Designing a minibinder against a MarR family regulator

The target is a DNA-binding MarR family transcriptional regulator from Micrococcales: MQPNGHPGEPGGTDPGKGPSASGSGQSGPVPVAVAMWQSVQRVMRAFDALLSEQGGSWQVWHILLALHQGTPANQRELANAVGIREATLTHHLRGMEDRGLVVRTREESNRRVQRIEVTEAGETLYRKLKSAAITFDRTLRDAIGDDEADVDAFFGTLCRLADSVPDGGRDVAPEGWPGNRRA

The starting binder has 63 residues: MEITEEKLEIVIEFFYDLGKLQKKFSKAMSEGPSDEEMQEALSVFVRKLVKLIKKYREEMKKQ

The two are predicted to dock like this:
Amino acid sequence: MQPNGHPGEPGGTDPGKGPSASGSGQSGPVPVAVAMWQSVQRVMRAFDALLSEQGGSWQVWHILLALHQGTPANQRELANAVGIREATLTHHLRGMEDRGLVVRTREESNRRVQRIEVTEAGETLYRKLKSAAITFDRTLRDAIGDDEADVDAFFGTLCRLADSVPDGGRDVAPEGWPGNRRA
Amino acid sequence: MEITEEKLEIVIEFFYDLGKLQKKFSKAMSEGPSDEEMQEALSVFVRKLVKLIKKYREEMKKQ
Repeated sequence: MQPNGHPGEPGGTDPGKGPSASGSGQSGPVPVAVAMWQSVQRVMRAFDALLSEQGGSWQVWHILLALHQGTPANQRELANAVGIREATLTHHLRGMEDRGLVVRTREESNRRVQRIEVTEAGETLYRKLKSAAITFDRTLRDAIGDDEADVDAFFGTLCRLADSVPDGGRDVAPEGWPGNRRA
Repeated sequence: MEITEEKLEIVIEFFYDLGKLQKKFSKAMSEGPSDEEMQEALSVFVRKLVKLIKKYREEMKKQ
């Protein structure tokens, strides 16, 4: 599994992991929207693997970022900043504390608010994950093109695709889309 | 490079939102939709993806 393949590798191969079984006998190109979805899947798998290699995880990464910004003063505000329920955050904070990445201390001033502080080990992990995420984003930009004009053109093409699909201005998924059904 | 904490937050929120979008669409596809239902779901996926990318682009321009 080599993200940096050797130069000169031929590119004319079957996708191998299409949504259809190979028994379908279809050899034509996939529809554009399917290709976009498959690309997002591959990007997210690569990102998840990168976080794991650095000793992190999706939630650890986002929690450390929020703590480093210095905005959240309590667990409720931190959970809102990260976009998860407070009970879920408490679970992740316990795991991070067990790993020595954060400490929770009580404020004596009032209200028994717990302050969450990043340890030296947490800072070290945060710097590793920050560098990995920025490098990963740059890798994606480089794959699109060599300069900002290429990236802007790519975004422009994506905007035209979105504008070709009717919408009321809000992101309303068709009936059956999981997010809409949970309304 | 000129990476600020604000830019880093924007990058991580983008990948977080992208992952949520990918998971929702993958779940919908696992339910065995008809060809028409799949095309509708893909159209929604494309629209949401582009809105997420537009948000990311706008936030990055603010520095």

The binder lays two helices across a largely helical, hydrophobic site. Its first helix meets target residues including Trp37, Met44, Phe47, Trp58, Trp61 and Asp137, while its second runs from target Ala33 and Met36 toward Phe155 and Leu158. All structures and binding changes here are computational predictions, not observations. Mutations are always in the binder, and each round builds on the best design so far.

The first round tests I3T, and this variant is predicted to bind about as well as the starting design. Ile3, in the binder's N-terminal loop, rests against target Ile134, whereas the smaller, polar threonine finds no lasting partner. Binder Met1 also leaves target Arg138. These peripheral contacts appear to be worth little, and Ile3 stays.

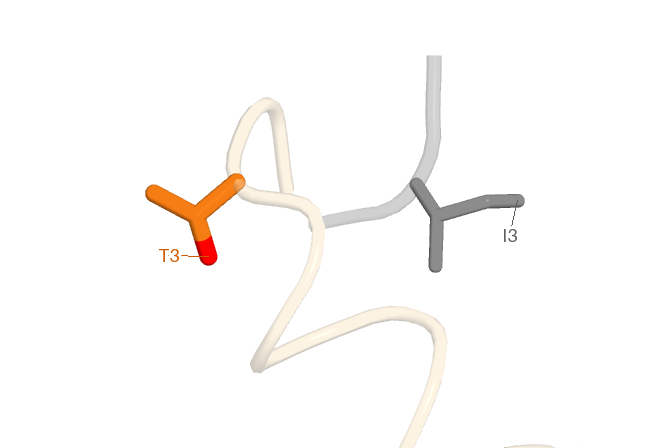
I3T, with the old binder overlaid on the new pose, the old side chain gray and the new one orange; target residues, blue in these close-ups, are too distant to appear here. Each close-up shows one of several predicted models, with close polar atoms joined by dashes; the description keeps to bonds found in a majority of the models.

Against the starting design, the E6S/Y16Q/F25I/Y56T variant loses heavily on predicted affinity. It has no reliable modelled pose. Binder Glu6 has no steady partner to lose, but three aromatic side chains go at once: Tyr16 against target Trp58 and His62, Phe25 against Trp37, and Tyr56, which hydrogen bonds to Asp137. The blame cannot be divided among them, and the set is dropped.

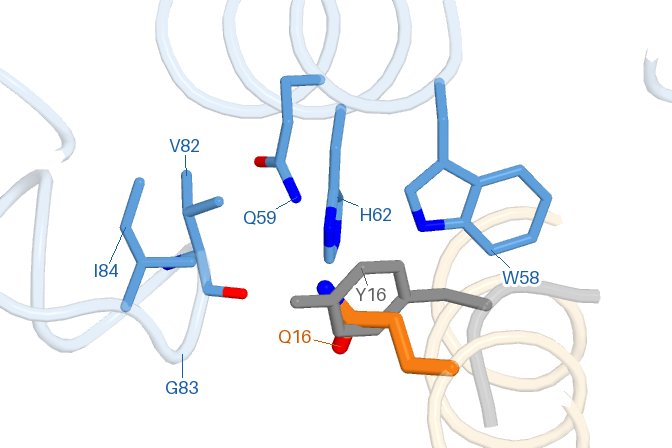
Y16Q overlaid on the earlier pose, near target Trp58, Gln59 and His62.

Predicted affinity after Y56V alone is reduced. Tyr56, on the binder's second helix, offers its hydroxyl to target Asp137, and valine has neither the reach nor the polar group to replace it. That is a plausible cause, although the variant cannot be placed with confidence. Tyr56 is kept.

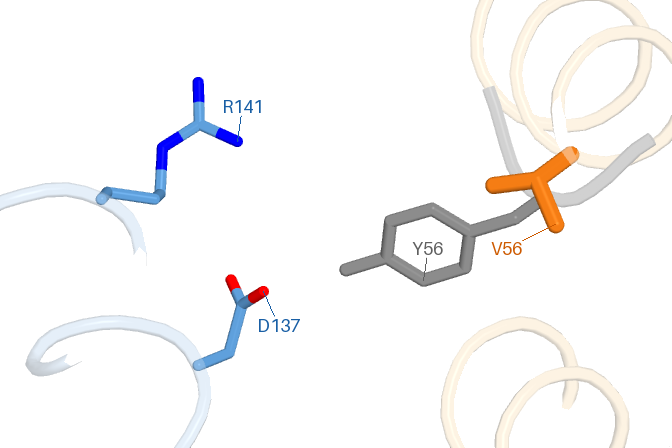
Y56V with target Asp137 and Arg141.

Carrying E40L, the binder forms a stronger predicted interaction than the starting design. Glu40, on the second helix, touches target Pro174, while leucine makes no persistent contact. Elsewhere, binder Lys20 settles against target Trp58 and Met1 leaves Arg138. The contacts do not clearly explain the gain, though leucine's preference for helices could contribute. E40L is carried forward.

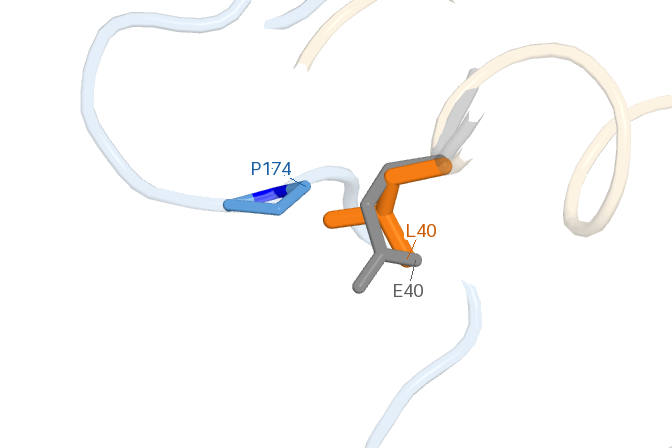
E40L near target Pro174, with the old binder overlaid on the new pose.

With Y16A, the binder is expected to bind much more tightly. Tyr16, on the first helix, lies against target His62 and Leu65 and hydrogen bonds to the histidine. Alanine gives these up and sits against Trp61, while the backbone of neighboring binder Phe15 gains a hydrogen bond to target Trp58. The tyrosine ring probably keeps the helix from seating well, at a cost greater than its own contacts repay. Y16A joins the design.

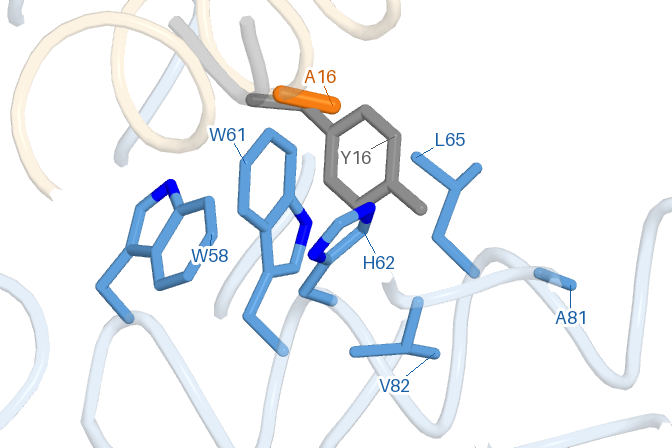
Y16A among target Trp58, Trp61, His62 and Leu65.

The K27G/D35N/L42V variant is a weaker predicted binder than the best design so far. Binder positions 27 and 35 have no regular target contact before or after. On the second helix, Leu42 reaches target Trp37, whereas the shorter valine meets Ala33 instead. Losing the tryptophan contact may matter, as may putting a flexible glycine in the first helix. None of the three is kept.

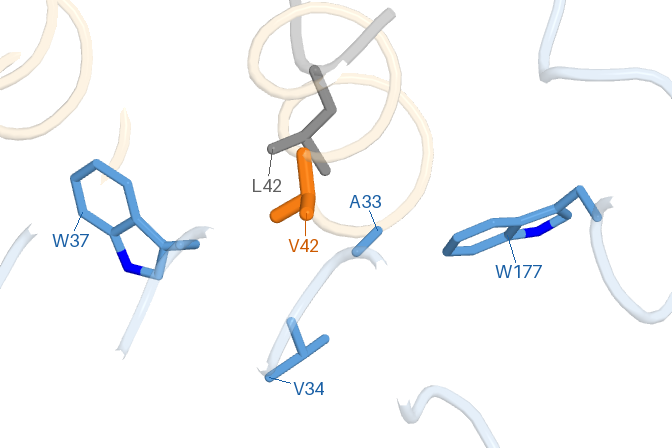
L42V near target Ala33, Val34 and Trp37.

Against the best design so far, K20L/K23S/Q39F/F45I loses by a wide margin on predicted affinity. No dependable pose emerges. Binder Lys20 and Lys23 both lie along target Trp58, with Lys20 also touching His62, and long lysine chains can cover an aromatic face in a way that shorter replacements may not. Binder Phe45 covers target Trp37 and Val40, while Gln39 has no stable contact. Either patch could account for the loss, and the set is discarded.

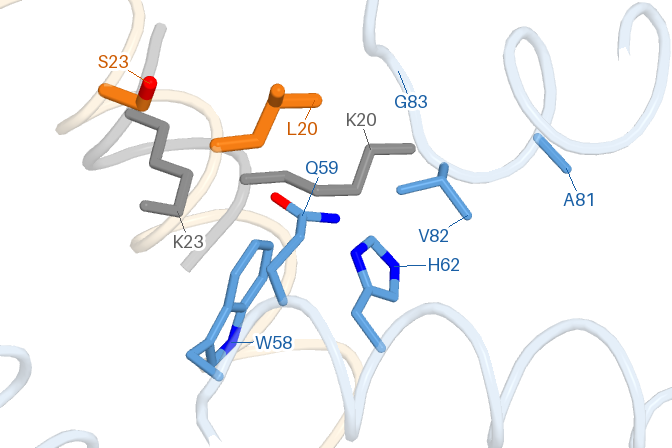
K20L and K23S overlaid on the earlier pose, near target Trp58, Gln59 and His62.

After Y56W, predicted affinity falls. Tryptophan preserves the contact that binder Tyr56 now has with target Phe155 but loses the hydrogen bond to Asp137. A new contact between binder Leu40 and target Ala173 does not make up the difference. Since both valine and tryptophan fall short, tyrosine's hydroxyl and reach seem more useful here than bulk alone. Tyr56 remains.

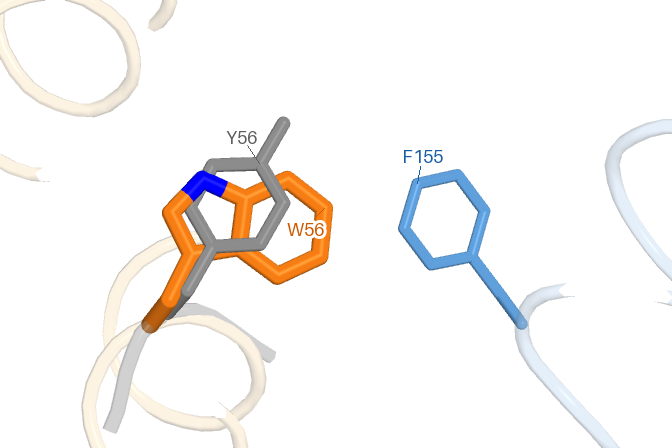
Y56W beside target Phe155, with the old binder overlaid on the new pose.

Carrying A16I, the binder roughly matches the best design so far in predicted interaction strength. Isoleucine keeps alanine's contact with target Trp61 and adds Trp58, His62 and Leu65, and binder Arg57 gains a salt bridge to target Asp152. The extra contacts bring no clear benefit. Position 16 seems to have room for an aliphatic side chain of moderate size, so the earlier trouble probably lies in tyrosine's larger, rigid ring. Ala16 is retained.

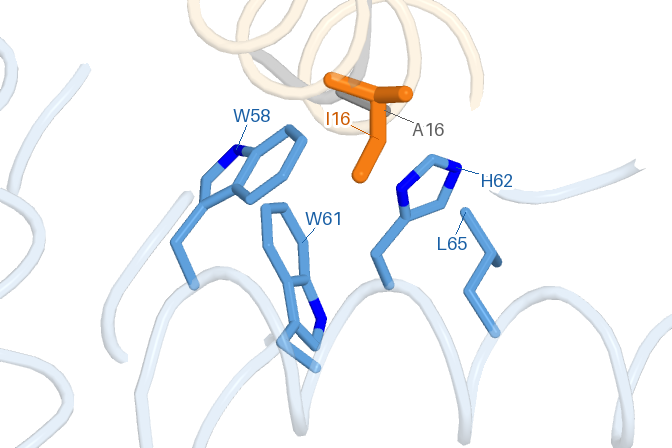
A16I among target Trp58, Trp61, His62 and Leu65.

With F15A, the binder is expected to bind far less tightly. Phe15 projects from the first helix into a pocket lined by target Phe47, Trp61, Phe136, Asp137 and Leu140. A methyl group cannot fill that largely aromatic space, and the variant has no well-defined pose. This points to the ring as a main anchor, and the mutation is rejected.

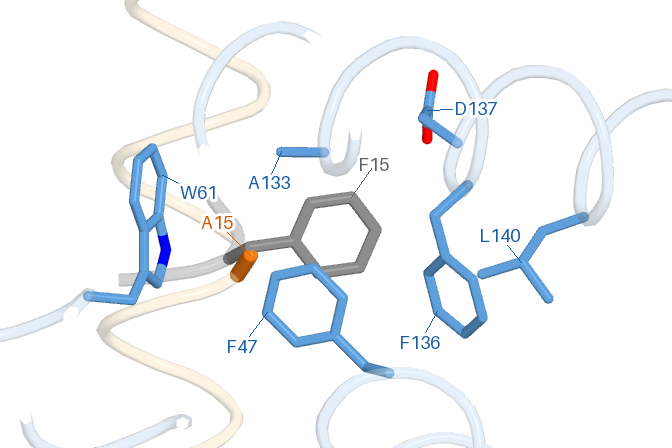
F15A with target Phe47, Trp61, Phe136, Asp137 and Leu140.

The L8Q/L18I/Q39V/L49M variant is predicted to bind more weakly than the best design so far. Binder Gln8 still meets target Lys130 and Ile134, but brings a polar amide to a hydrophobic contact. Leu18 lies against target Val40 and Met44, whereas isoleucine only grazes Met44. Met49 adds target Met36 to its Val40 contact, and position 39 remains uninvolved.

Elsewhere, binder Lys23 gains a salt bridge to target Asp48 and Met29 settles on Trp37, but target Trp58 loses both the Phe15 backbone hydrogen bond and its contact with Lys20. Poorer seating of the first helix is a reasonable reading, though no single mutation is isolated. The set is left behind.

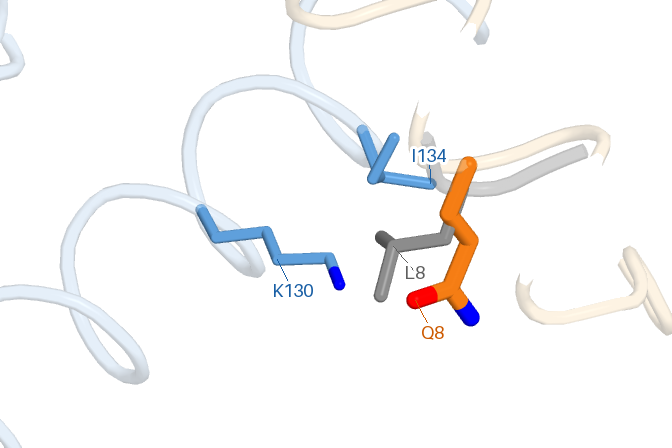
L8Q beside target Lys130 and Ile134.

Against the best design so far, F15Y/M29F/G32N wins on predicted affinity. Binder Tyr15 holds most of the phenylalanine's pocket contacts and adds a hydrogen bond to target Asp137. At the end of the first helix, Met29 only brushes target Trp37, while Phe29 lies against it and against Gly18 and Pro19 in a target loop. Position 32, in the loop between the binder's helices, has no steady contact either way.

The pose shifts, bringing binder Met38 and Leu42 onto target Pro19 and taking Tyr56 off Phe155. The new hydrogen bond and the wider hydrophobic patch could both help, and all three mutations go forward together.

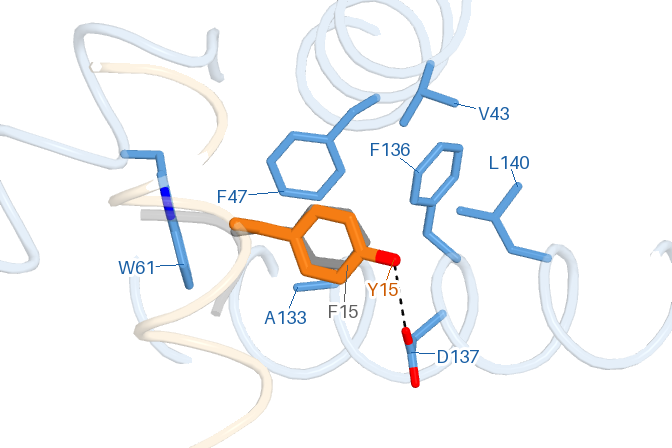
F15Y among target Phe47, Trp61, Phe136, Asp137 and Leu140.

Predicted affinity after I12Y is essentially unchanged. On the first helix, tyrosine keeps isoleucine's contacts with target Trp61, Leu65 and Lys130 and extends to Ile134. Binder Ala16 also reaches target His62, and Lys48 pairs with Asp171. The site appears to accept a ring without rewarding it, so Ile12 stays for this round.

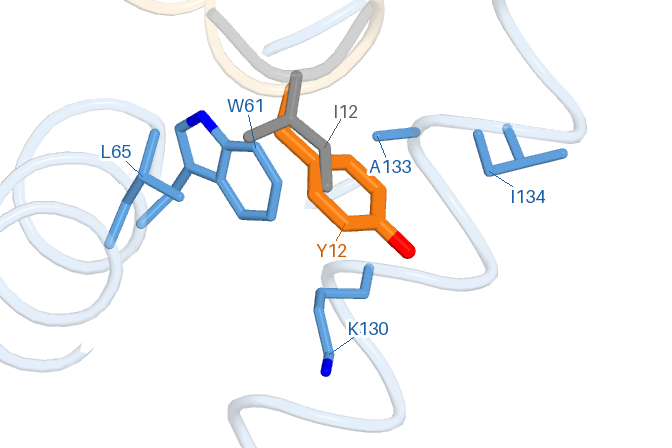
I12Y among target Trp61, Leu65, Lys130 and Ile134.

Carrying I53V, the binder forms an interaction predicted to be about as strong as that of the best design so far. Valine is one carbon smaller but still meets target Phe155 and Leu158 from the second helix. Binder Met38 slips off target Pro19 at no evident cost. Either branched hydrophobic residue seems adequate, and Ile53 is kept.

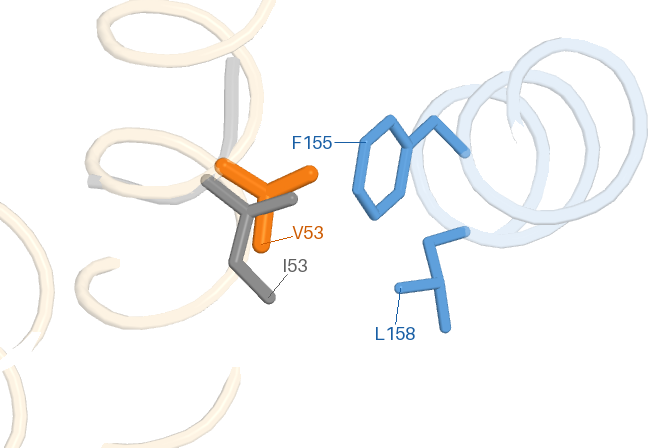
I53V against target Phe155 and Leu158.

With E9W/V11K/Y15F/Q22M, the binder is expected to bind about as tightly as before. Glu9 hardly reaches target Gln69, while Trp9 spreads over His62, Leu65, Ala66, Gln69 and Ala81. Lys11 gives up valine's contact with target Ile134 and forms a salt bridge to Asp137. Phe15 loses the tyrosine's hydrogen bonds and touches only target Met44 and Phe47. Met22 keeps glutamine's contacts with target Trp37, Val40 and Gln41, but not Met44.

The pose moves, with binder Glu5 gaining contacts around target His68 and Gln69 as Ile12 and Glu13 lose some of theirs. Gains and losses may simply cancel, and the set is not adopted.

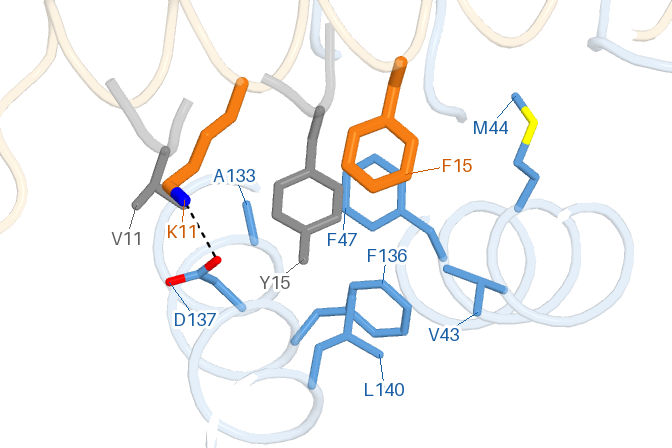
Y15F and V11K near target Met44, Phe47, Phe136 and Asp137.

The I12Y/Q22Y/L49F/R57Y variant is a stronger predicted binder than the best design so far. Tyr12 again adds target Ile134. Tyr22 lays a ring against target Trp37, Gln41 and Met44, giving up glutamine's contact with Val40. On the second helix, Phe49 puts a larger hydrophobic group on the same Met36 and Val40 that leucine meets. Tyr57 keeps arginine's contact with target Phe155, adds Cys159 and hydrogen bonds to Asp152, while nearby binder Lys54 gains target Ala162.

Because I12Y alone makes no clear difference, the gain probably comes from the other mutations or from the combination. All four are carried forward.

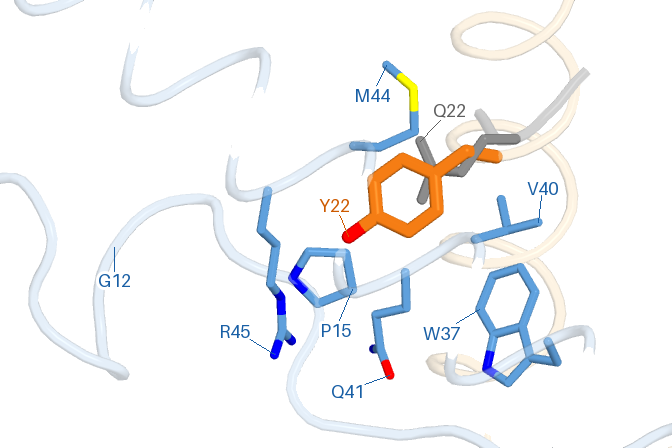
Q22Y near target Trp37, Val40, Gln41 and Met44.

Against the best design so far, Y22L loses badly on predicted affinity. It removes the binder ring spanning target Trp37, Gln41 and Met44, and no trustworthy pose results. Glutamine and methionine both fit here in earlier designs, so a ring is not always required. Leucine's short, branched shape may suit this surface poorly, but without a pose the reason is uncertain. Tyr22 stays.

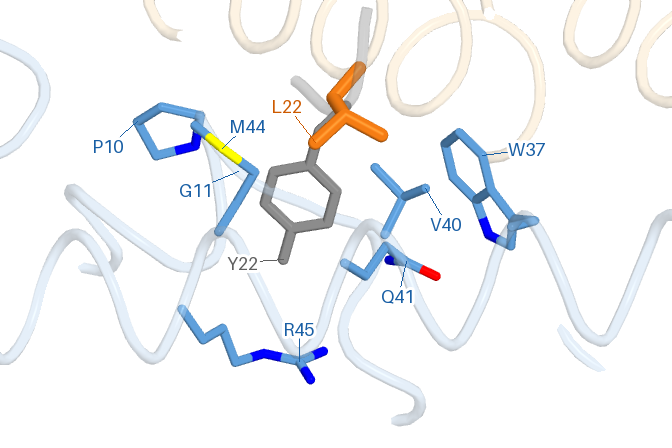
Y22L near target Trp37, Val40, Gln41 and Met44.

The best design overall carries I12Y/F15Y/Y16A/Q22Y/M29F/G32N/E40L/L49F/R57Y. It has a confidently modelled interface and is predicted to bind far more tightly than the start.

Its sequence is: MEITEEKLEIVYEFYADLGKLYKKFSKAFSENPSDEEMQLALSVFVRKFVKLIKKYYEEMKKQ

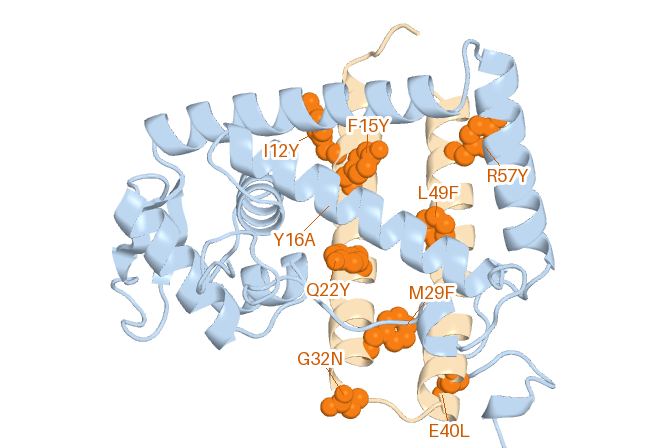
The final complex, with the target pale blue, the binder pale orange and side chains that differ from the start as orange spheres.

For this target, the predictions favor an aromatic anchor at binder position 15, in the pocket by target Phe47, Trp61 and Phe136, with tyrosine also able to hydrogen bond to Asp137. Position 16 does best with alanine or isoleucine, and position 22 with tyrosine across target Trp37, Gln41 and Met44. Positions 12 and 53 need no particular hydrophobic residue among those tried, and the contact at position 3 appears dispensable.

Leucine is preferred to glutamate at 40, for unclear reasons. Tyrosine at 56 outperforms valine and tryptophan in earlier designs, although it is not among the final design's steady contacts. On the weaker evidence of grouped mutations, the predictions also favor Phe29, Leu42, Phe45 and Phe49 around target Pro19, Met36, Trp37 and Val40, Leu18 by Met44, Lys20 and Lys23 along Trp58, and Tyr57 by Asp152 and Phe155.

The predictions argue against emptying the position 15 pocket, crowding position 16 with tyrosine, putting leucine at 22 or stripping several aromatic contacts at once. They also give no reason to add contacts for their own sake, since larger side chains can touch more of the target without improving predicted affinity.